The target was a winged helix-turn-helix domain-containing protein from Polyangium.

Target sequence: MPDEVARFIADHITSVEQLEILLLLRSTPEEEWTARAISESLRTSEQSVSRRLADLESGGLVASRPGSAQRVYQYAPATDALRDGVTNLSSAYTELRYKVLDSIFSNPISNLHVYAEGFRFRKDRDG

Starting nanobody, numbered sequentially along the chain: QVQLQESGGGLVQPGGSLRLSCAASGTIFSLLSSGWYRQAPGKERELVASIDLFNQIKYAESVEGRFTISRDNVKNTLYLQMNSLKPEDTAMYYCRDLLRESWGQGTQVTVSS

Predicted complex (target, then binder):
């Protein structure tokens, strides 16, 4: 897996949920989504989706605005470097699925949510 | 809280078949992004097959063409059909919900001649 993809994951992606939200929005770049609509698509909680969306917005990958009932979110990389990073990550998720998942689950920031059942290699490293 | 329970493991001869099942319970949701992992004695867990939110499926090279992952979103059940089994497939097989990062208890598959 290219080093730039691994770095991008380390900087921006703390969970598979966050990655799949990002890729969902990227696949529908002209559409605006509420956290509720995303949570229904992923069959996850609206609260968890809102937390991931806030992180993605803070990282410059997603933008939001007030909507009629809820905030709406859209794929909006703030720089060409961020856009290229997501494109490269999307390609790696398709072609190098195992390595992308391993990289996400090994990210130290991912431990802040739920990590009790993480991958064995991380447990072996942390002891 | 999600609970995952695997079943369908057992002892089988080389060339045989098994179908693993993973039932999800606890909260009302589906296994939209999920996968099967395995761990052979003395080895680390490895991804065998996964399915993502977009229904894109990826297999480990060692099982491609022999294993088939599928899911039933009504029953919240993930399946792994394993055909043409080899001694190298001997391992504890684990179901994983990738979105909630939770694991099942595992089911043993043993392929011996």
């Amino acid at each position: 897996m290219p080093d730039e993809v691994a770095r991008f994951i380390a900087d921006h992606i703390t969970s598979v949920e966050q990655l799949e939200i990002l890729l969902l929005l990227r696949s529908t770049p002209e559409e605006e989504w509420t956290a509720r609509a995303i949570s229904e698509s992923l069959r996850t909680s609206e609260q968890s989706v809102s937390r991931r969306l806030a992180d993605l917005e803070s990282g410059g990958l997603v933008a939001s605005r007030p909507g009629s009932a809820q905030r709406v979110y859209q794929y909006a990389p703030a720089t060409d470097a961020l856009r290229d990073g997501v494109t490269n990550l999307s390609s790696a998720y398709t072609e190098l699925r195992y390595k992308v998942l391993d990289s996400i689950f090994s990210n130290p920031i991912s431990n802040l949510h739920v990590y009790a059942e993480g991958f064995r290699f991380r447990k072996d490293r942390d002891g | 809280q999600v609970q995952l329970q695997e079943s369908g493991g057992g002892l089988v001869q080389p060339g045989g078949s098994l179908r693993l099942s993973c039932a999800a319970s606890g909260t009302i949701f589906s296994l939209l992004s999920s996968g099967w992992y395995r761990q052979a004695p003395g080895k680390e867990r490895e991804l065998v097959a996964s399915i993502d939110l977009f229904n894109q499926i990826k297999y480990a090279e060692s099982v491609e063409g022999r294993f088939t992952i599928s899911r039933d979103n009504v029953k919240n059940t993930l399946y792994l059909q394993m055909n043409s089994l080899k001694p190298e497939d001997t391992a504890m097989y684990y179901c994983r919900d990738l979105l909630r990062e939770s694991w099942g208890q595992g089911t043993q598959v043993t392929v011996s001649s």

All structures were computer models, and the effects on binding were predicted from them rather than measured.

The first mutant carried Lys58Ser in the binder's CDR2, where the lysine lay against Arg97 of a target helix. With this mutation, the binder appeared in the model to hold the target far more tightly. Serine kept the contact with Arg97, so the benefit probably came from removing a long, positively charged side chain from beside another positive charge. This mutant became the parent, the best design so far and the basis for the next comparison.

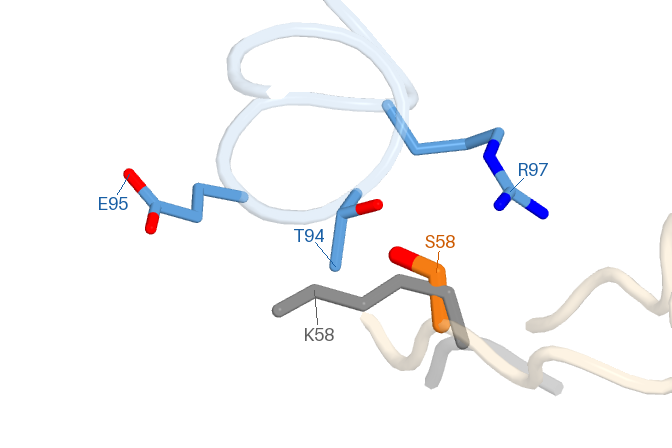
Lys58Ser near target Thr94, Glu95 and Arg97, with the old side chain in gray, the new one in orange and the target's residues in blue. Here and below, any dashes link polar atoms that lie close in one sampled model; some don't hold up in repeat predictions, and the text doesn't count them.

Ser33Val altered a CDR1 residue that hydrogen-bonded to the target's Glu20. Compared with the parent, it produced tighter predicted binding. Valine rested against Glu20 without that bond, while the binder's Leu53 and Phe54 picked up contacts with target Leu24 and Ser27, respectively. A hydrogen bond at an interface must pay for the loss of bonds to water, and a small nonpolar group may simply have fitted better here. The mutant became the new parent.

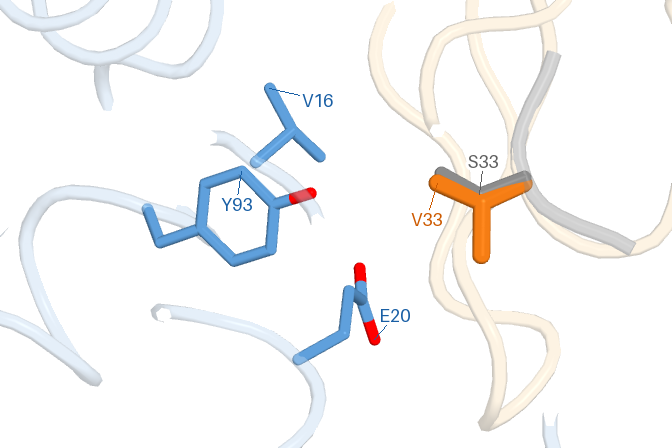
Ser33Val with target Val16, Glu20 and Tyr93.

Arg100Val, in CDR3, replaced an arginine that donated a hydrogen bond to the backbone of Arg43 in a target loop. When it was applied, contact with the target was expected to weaken greatly. The mutant could not be placed reliably on the target, so its contacts were unknown. Valine has neither the reach nor the donor groups of arginine, which may have mattered. The parent was kept.

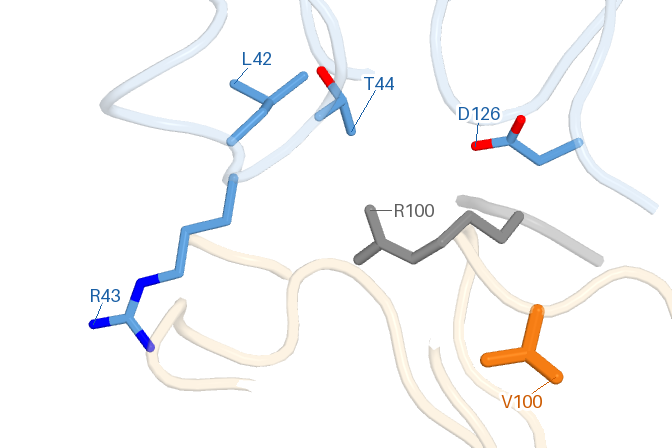
Arg100Val laid onto the parent's pose, with target Leu42, Arg43, Thr44 and Asp126.

The next mutant combined Ile28Leu, Gln56Asn and Glu101Asn, one in each CDR. Ile28 had grazed the target's Arg43, Gln56 had made a backbone hydrogen bond with Arg97, and Glu101 had touched Phe105 and formed a salt bridge with Arg125. With these mutations, the modelled binder appeared to grip more tightly. Leu28 settled against target Ser45, Asn56 only brushed Arg97, and Asn101 kept Phe105 without the salt bridge. The binder's framework Asn73 also gained a backbone hydrogen bond with Arg43, and its Leu98 reached target Leu101. A better overall fit may have outweighed the lost polar bonds, though no single mutation could be credited. All three passed into the new parent.

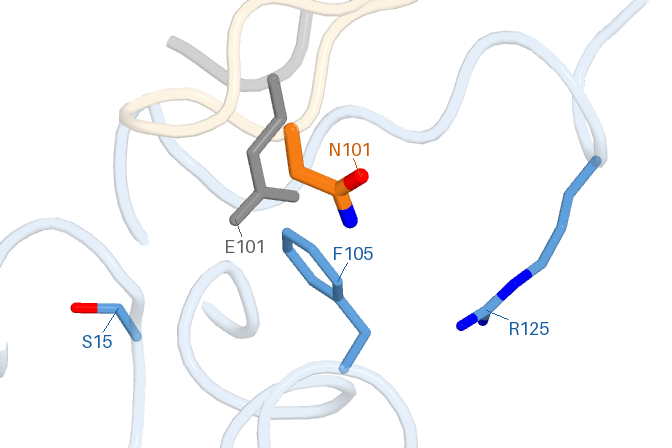
Glu101Asn with target Ser15, Phe105 and Arg125.

Phe54Ser removed a CDR2 ring that lay across Leu23, Leu24 and Ser27 of a target helix. Relative to the parent, it produced roughly equivalent predicted binding. Serine made no lasting contact with the target, which suggested that this hydrophobic patch contributed less than its appearance implied. With no gain, the parent stood.

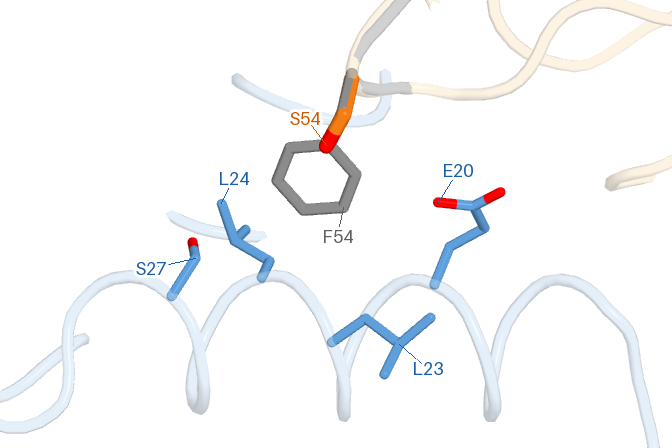
Phe54Ser with target Glu20, Leu23, Leu24 and Ser27.

Leu99Ile changed a CDR3 residue nestled among the target's Val16, Glu17, Glu20, Leu42 and Thr44. On making this mutation, the strength of the interaction was expected to stay much the same. Isoleucine kept only Val16 and Glu17. Nonpolar contact at that part of the site may have been sufficient, but the mutation was not adopted.

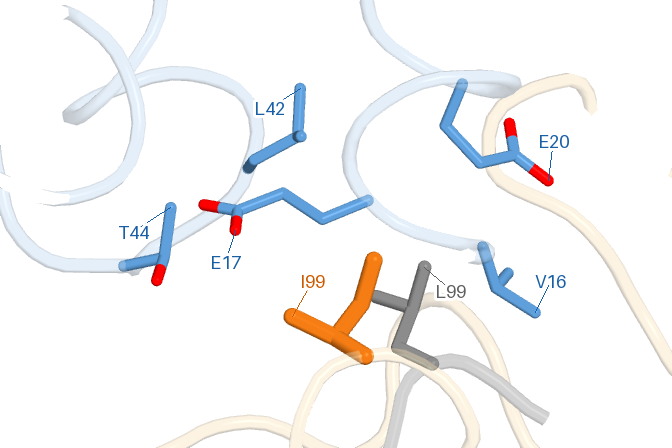
Leu99Ile with target Val16, Glu17, Glu20, Leu42 and Thr44.

Leu32Trp, Ser58Ala and Arg96Lys were tried together. Leu32 in CDR1 had rested on target Leu42 and Arg43, Ser58 on Arg97, and Arg96 in CDR3 on Phe105. With this set, the binder appeared to bind far less tightly in the model. Trp32 exchanged the leucine's packing for a hydrogen bond to the backbone of target Ser41, while Ala58 and Lys96 kept their predecessors' partners. The indole may have been too bulky, or lysine a poor substitute for a flat guanidinium group against an aromatic ring. The causes could not be separated, and the parent was retained.

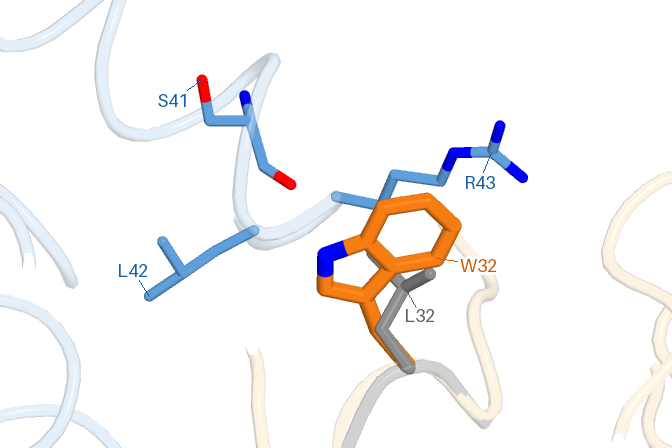
Leu32Trp with target Ser41, Leu42 and Arg43.

Another mutant joined Asn56Gln, Ser58Glu and Arg96Gln. In the parent, Asn56 skimmed the target's Arg97, Ser58 lay against it, and Arg96 met Phe105. Against that parent, the combination produced much looser predicted binding. New hydrogen bonds did form: Gln56 bonded to target Thr94 and, through backbone, to Arg97, while Glu58 stayed against Arg97 and bonded to its backbone and that of Tyr98. However, Gln96 scarcely reached Phe105, and the binder's Leu53 lost its backbone hydrogen bond with target Glu20. These losses may have outweighed the additions. Like the preceding mutant, this one lacked Arg96, but both had also altered position 58, so the arginine's role remained an inference. None of the mutations was kept.

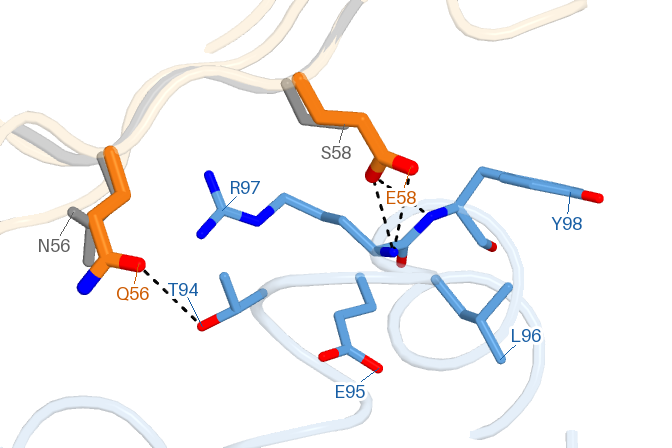
Ser58Glu and Asn56Gln with target Thr94, Glu95, Leu96, Arg97 and Tyr98.

Leu98Phe enlarged a CDR3 residue that sat on the hydrophobic surface formed by target Val16, Leu101 and Phe105. When it was applied, binding was predicted to persist almost unchanged. The ring touched the same residues, although the binder's neighboring Leu99 lost contact with target Glu20. The surface apparently had room for a larger group without rewarding it, and leucine stayed.

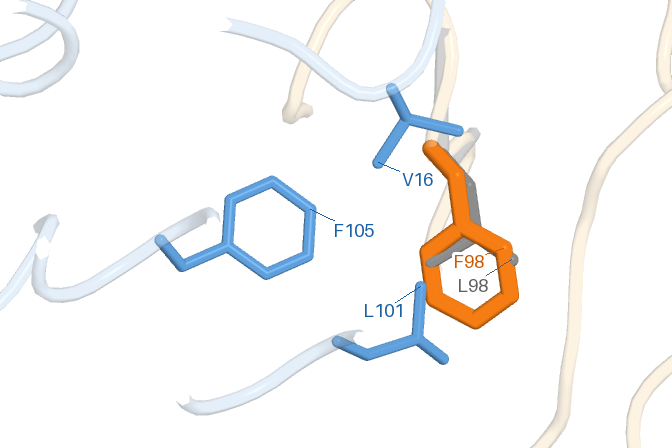
Leu98Phe with target Val16, Leu101 and Phe105.

Leu28Tyr, Ser50Asn and Arg100Lys came next. Leu28 had lain against target Ser45, Ser50 in CDR2 had hydrogen-bonded to Arg97, and Arg100 by now only grazed Arg43 and Thr44. With these mutations, the binder appeared far less able to hold the target in the prediction. No dependable arrangement of the complex emerged. Larger side chains at 28 or 50, or the loss of the guanidinium at 100, could each have been responsible. The parent remained.

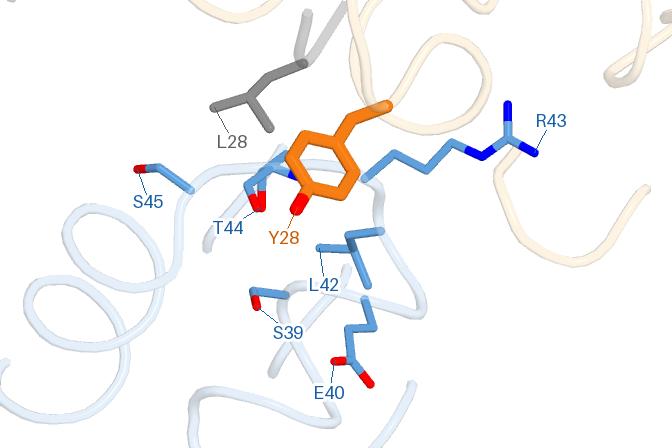
Leu28Tyr laid onto the parent's pose, with target Ser39, Glu40, Leu42, Arg43, Thr44 and Ser45.

Leu98Ile returned to the leucine facing target Val16, Leu101 and Phe105. Compared with the parent, it produced far looser computed binding. Isoleucine touched the same residues, but the binder's Leu99 lost target Val16, a modest change for so large an effect. Leucine and the tolerated phenylalanine both branch at the gamma carbon, whereas isoleucine branches at the beta carbon, next to the backbone, and may have disturbed the loop. The mutation was dropped.

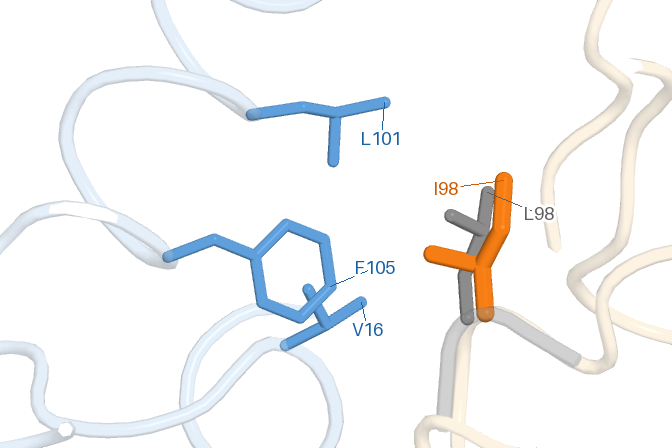
Leu98Ile with target Val16, Leu101 and Phe105.

Ser50Tyr put an aromatic ring in place of the CDR2 serine that hydrogen-bonded to the target's Arg97. With it in place, contact with the target was expected to weaken sharply. The model gave no trustworthy binding geometry. Tyrosine keeps a hydroxyl but holds it much farther from the backbone, and the site probably lacked room for the ring. The earlier mutant containing Asn50 was consistent with a size limit, though it could not establish one. Serine was retained.

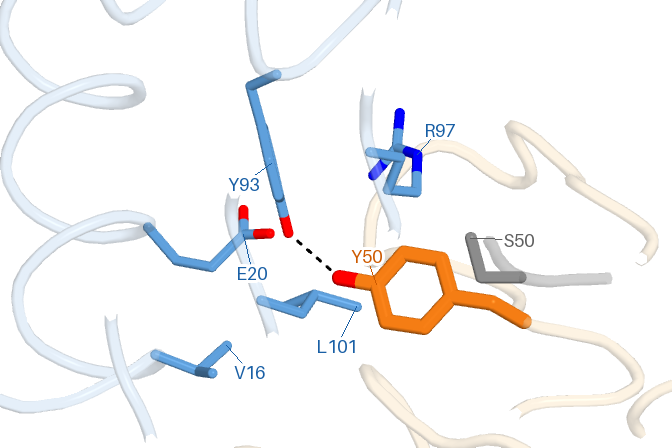
Ser50Tyr with target Val16, Glu20, Tyr93, Arg97 and Leu101.

Arg100Glu reversed the charge of the CDR3 residue that lightly touched target Arg43 and Thr44. With this mutation, the modelled binder appeared to bind much less tightly. Its position on the target was again uncertain. The arginine's slight contacts did not explain such sensitivity, but valine and glutamate had now each been unfavorable alone, and lysine as part of a combination. Arginine may have supported the shape of CDR3 or complemented the target's nearby acidic residues. The parent was unchanged.

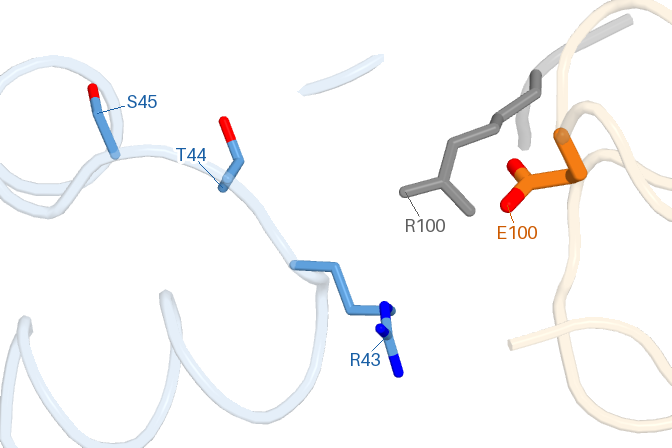
Arg100Glu with target Arg43, Thr44 and Ser45.

Ser58Pro replaced the CDR2 serine lying against target Arg97. Set beside the parent, it produced about equivalent predicted binding. Proline preserved that contact, and the binder's framework Leu47 also came to touch Arg97. The serine hydroxyl therefore seemed dispensable, supporting the idea that the original gain came from removing lysine. The parent kept its serine.

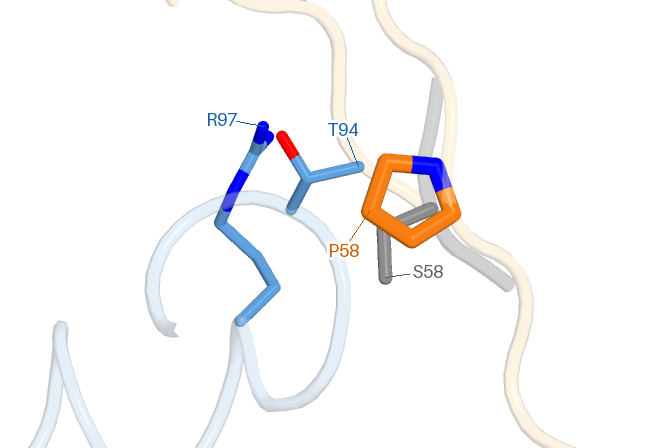
Ser58Pro with target Thr94 and Arg97.

Asp52Thr altered a CDR2 aspartate that formed a salt bridge with target Arg97 and rested against it and Tyr93, while lying close to the like-charged Glu20. When it was applied, the interaction was predicted to weaken greatly. The mutant had no reliably defined place on the target. Threonine would have removed both the repulsion and the salt bridge, and the bridge seemed to be worth much more. Aspartate stayed.

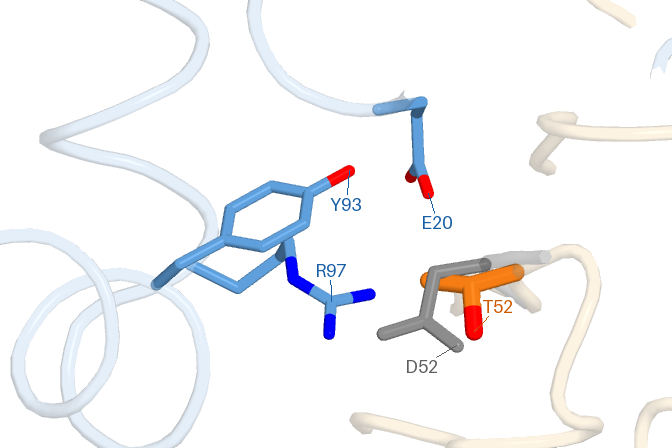
Asp52Thr laid onto the parent's pose, with target Glu20, Tyr93 and Arg97.

Val33Phe, Phe54Leu and Leu99Phe were introduced as a group. Val33 had touched target Glu20, Phe54 had covered Leu23, Leu24 and Ser27, and Leu99 had contacted Val16, Glu17, Glu20, Leu42 and Thr44. With these mutations, the binder appeared in the computation to hold the target far less tightly. No convincing complex was obtained. Since position 54 had tolerated even serine, crowding by one or both new rings near Glu20 was the likelier cause. The group was discarded.

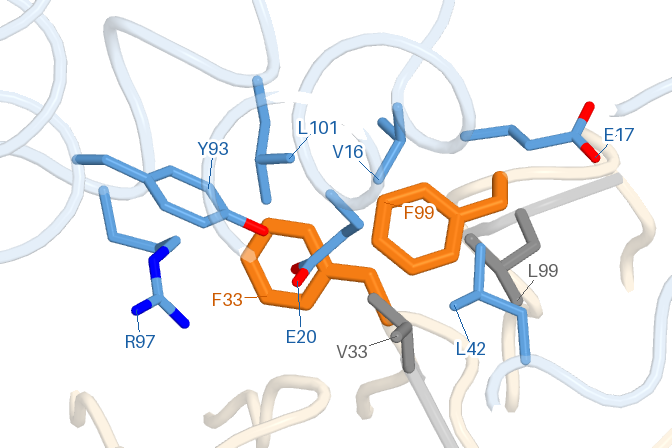
Leu99Phe and Val33Phe laid onto the parent's pose, with target Val16, Glu17, Glu20, Leu42, Tyr93, Arg97 and Leu101.

A further mutant carried Leu28Arg, Leu53Phe and Asn101Glu. Leu28 had met target Ser45 and Asn101 had met Phe105, while Leu53 in CDR2 had lain against Leu24 and Leu42 and made a backbone hydrogen bond with Glu20. Compared with the parent, the set produced similar predicted binding. Arg28 just reached target Arg43, Phe53 rested on Ser41 and Leu42 without the Glu20 bond, and Glu101 remained on Phe105. The binder's Asn73 lost its bond with Arg43. These positions seemed adaptable, although gains and losses could have cancelled. The parent was kept.

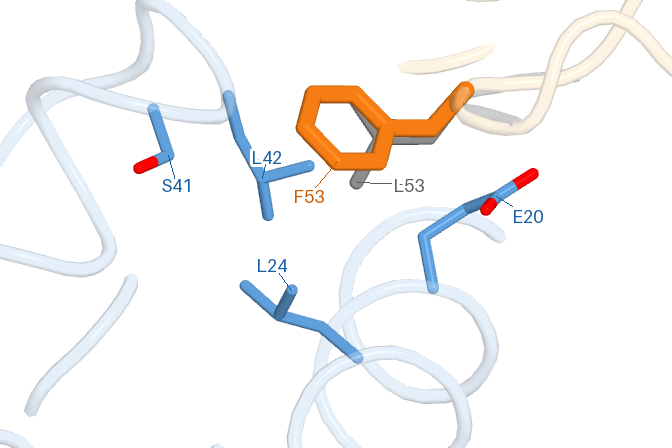
Leu53Phe with target Glu20, Leu24, Ser41 and Leu42.

Leu28Arg was also combined with Leu53Met and Leu99Lys. The three leucines had faced, in turn, target Ser45; Glu20, Leu24 and Leu42; and the site lined by Val16, Glu17, Glu20, Leu42 and Thr44. When these mutations were applied, contact with the target was expected to weaken severely. The binding geometry could not be established. Arg28 had been tolerated in the preceding mutant, which directed suspicion toward the other two. Burying a charged lysine beside Val16 and Leu42 may have cost more than the nearby glutamates repaid, though methionine could not be excluded. The parent stood.

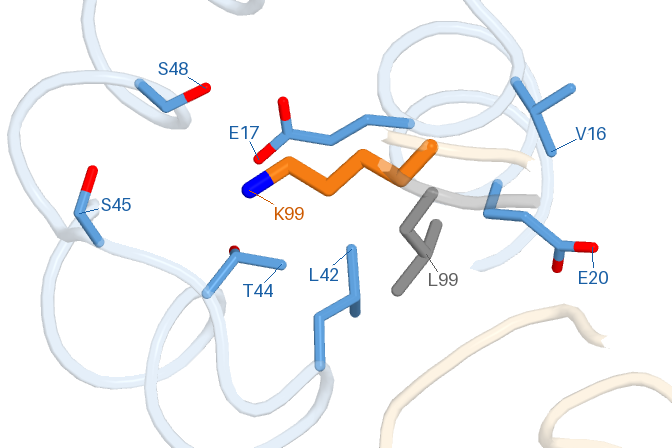
Leu99Lys laid onto the parent's pose, with target Val16, Glu17, Glu20, Leu42, Thr44, Ser45 and Ser48.

The best design overall was thus the fourth mutant, carrying Ile28Leu, Ser33Val, Gln56Asn, Lys58Ser and Glu101Asn. It was predicted to bind far better than the starting nanobody, and its interface was modelled with confidence.

Final sequence: QVQLQESGGGLVQPGGSLRLSCAASGTLFSLLVSGWYRQAPGKERELVASIDLFNNISYAESVEGRFTISRDNVKNTLYLQMNSLKPEDTAMYYCRDLLRNSWGQGTQVTVSS

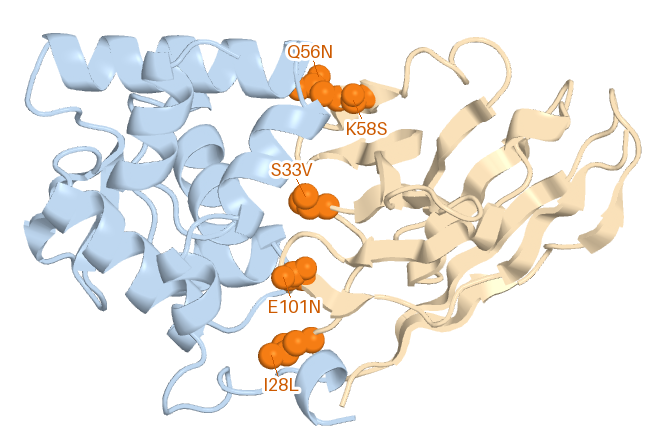
The whole final complex, with the target in pale blue, the binder in pale orange and the side chains that differ from the start as orange spheres.

Taken together, the predictions favored a binder that surrounded the target's Arg97 with an aspartate at 52 for the salt bridge, a small hydrogen-bonding serine at 50, and a compact, uncharged serine or proline at 58. They favored valine at binder position 33 against target Glu20, leucine or phenylalanine at 98 on target Val16, Leu101 and Phe105, and leucine or isoleucine at 99 beside target Val16 and Glu17. Arginine was preferred at binder position 100 despite its slight contacts. Evidence from combined mutations alone also supported keeping the binder's Leu32 against target Leu42 and Arg43, and its Arg96 against Phe105. Binder position 54, and less certainly 28, 53 and 101, allowed more freedom.

The predictions argued against lysine at 58, a bulky residue at 50, loss of the charge at 52, beta branching at 98 and replacement of Arg100. More tentatively, they disfavored large rings at 32, 33 and 99 and a buried charge at 99. On this target they tended to reward well-fitted side chains and the salt bridge to Arg97 over added bulk or extra hydrogen bonds.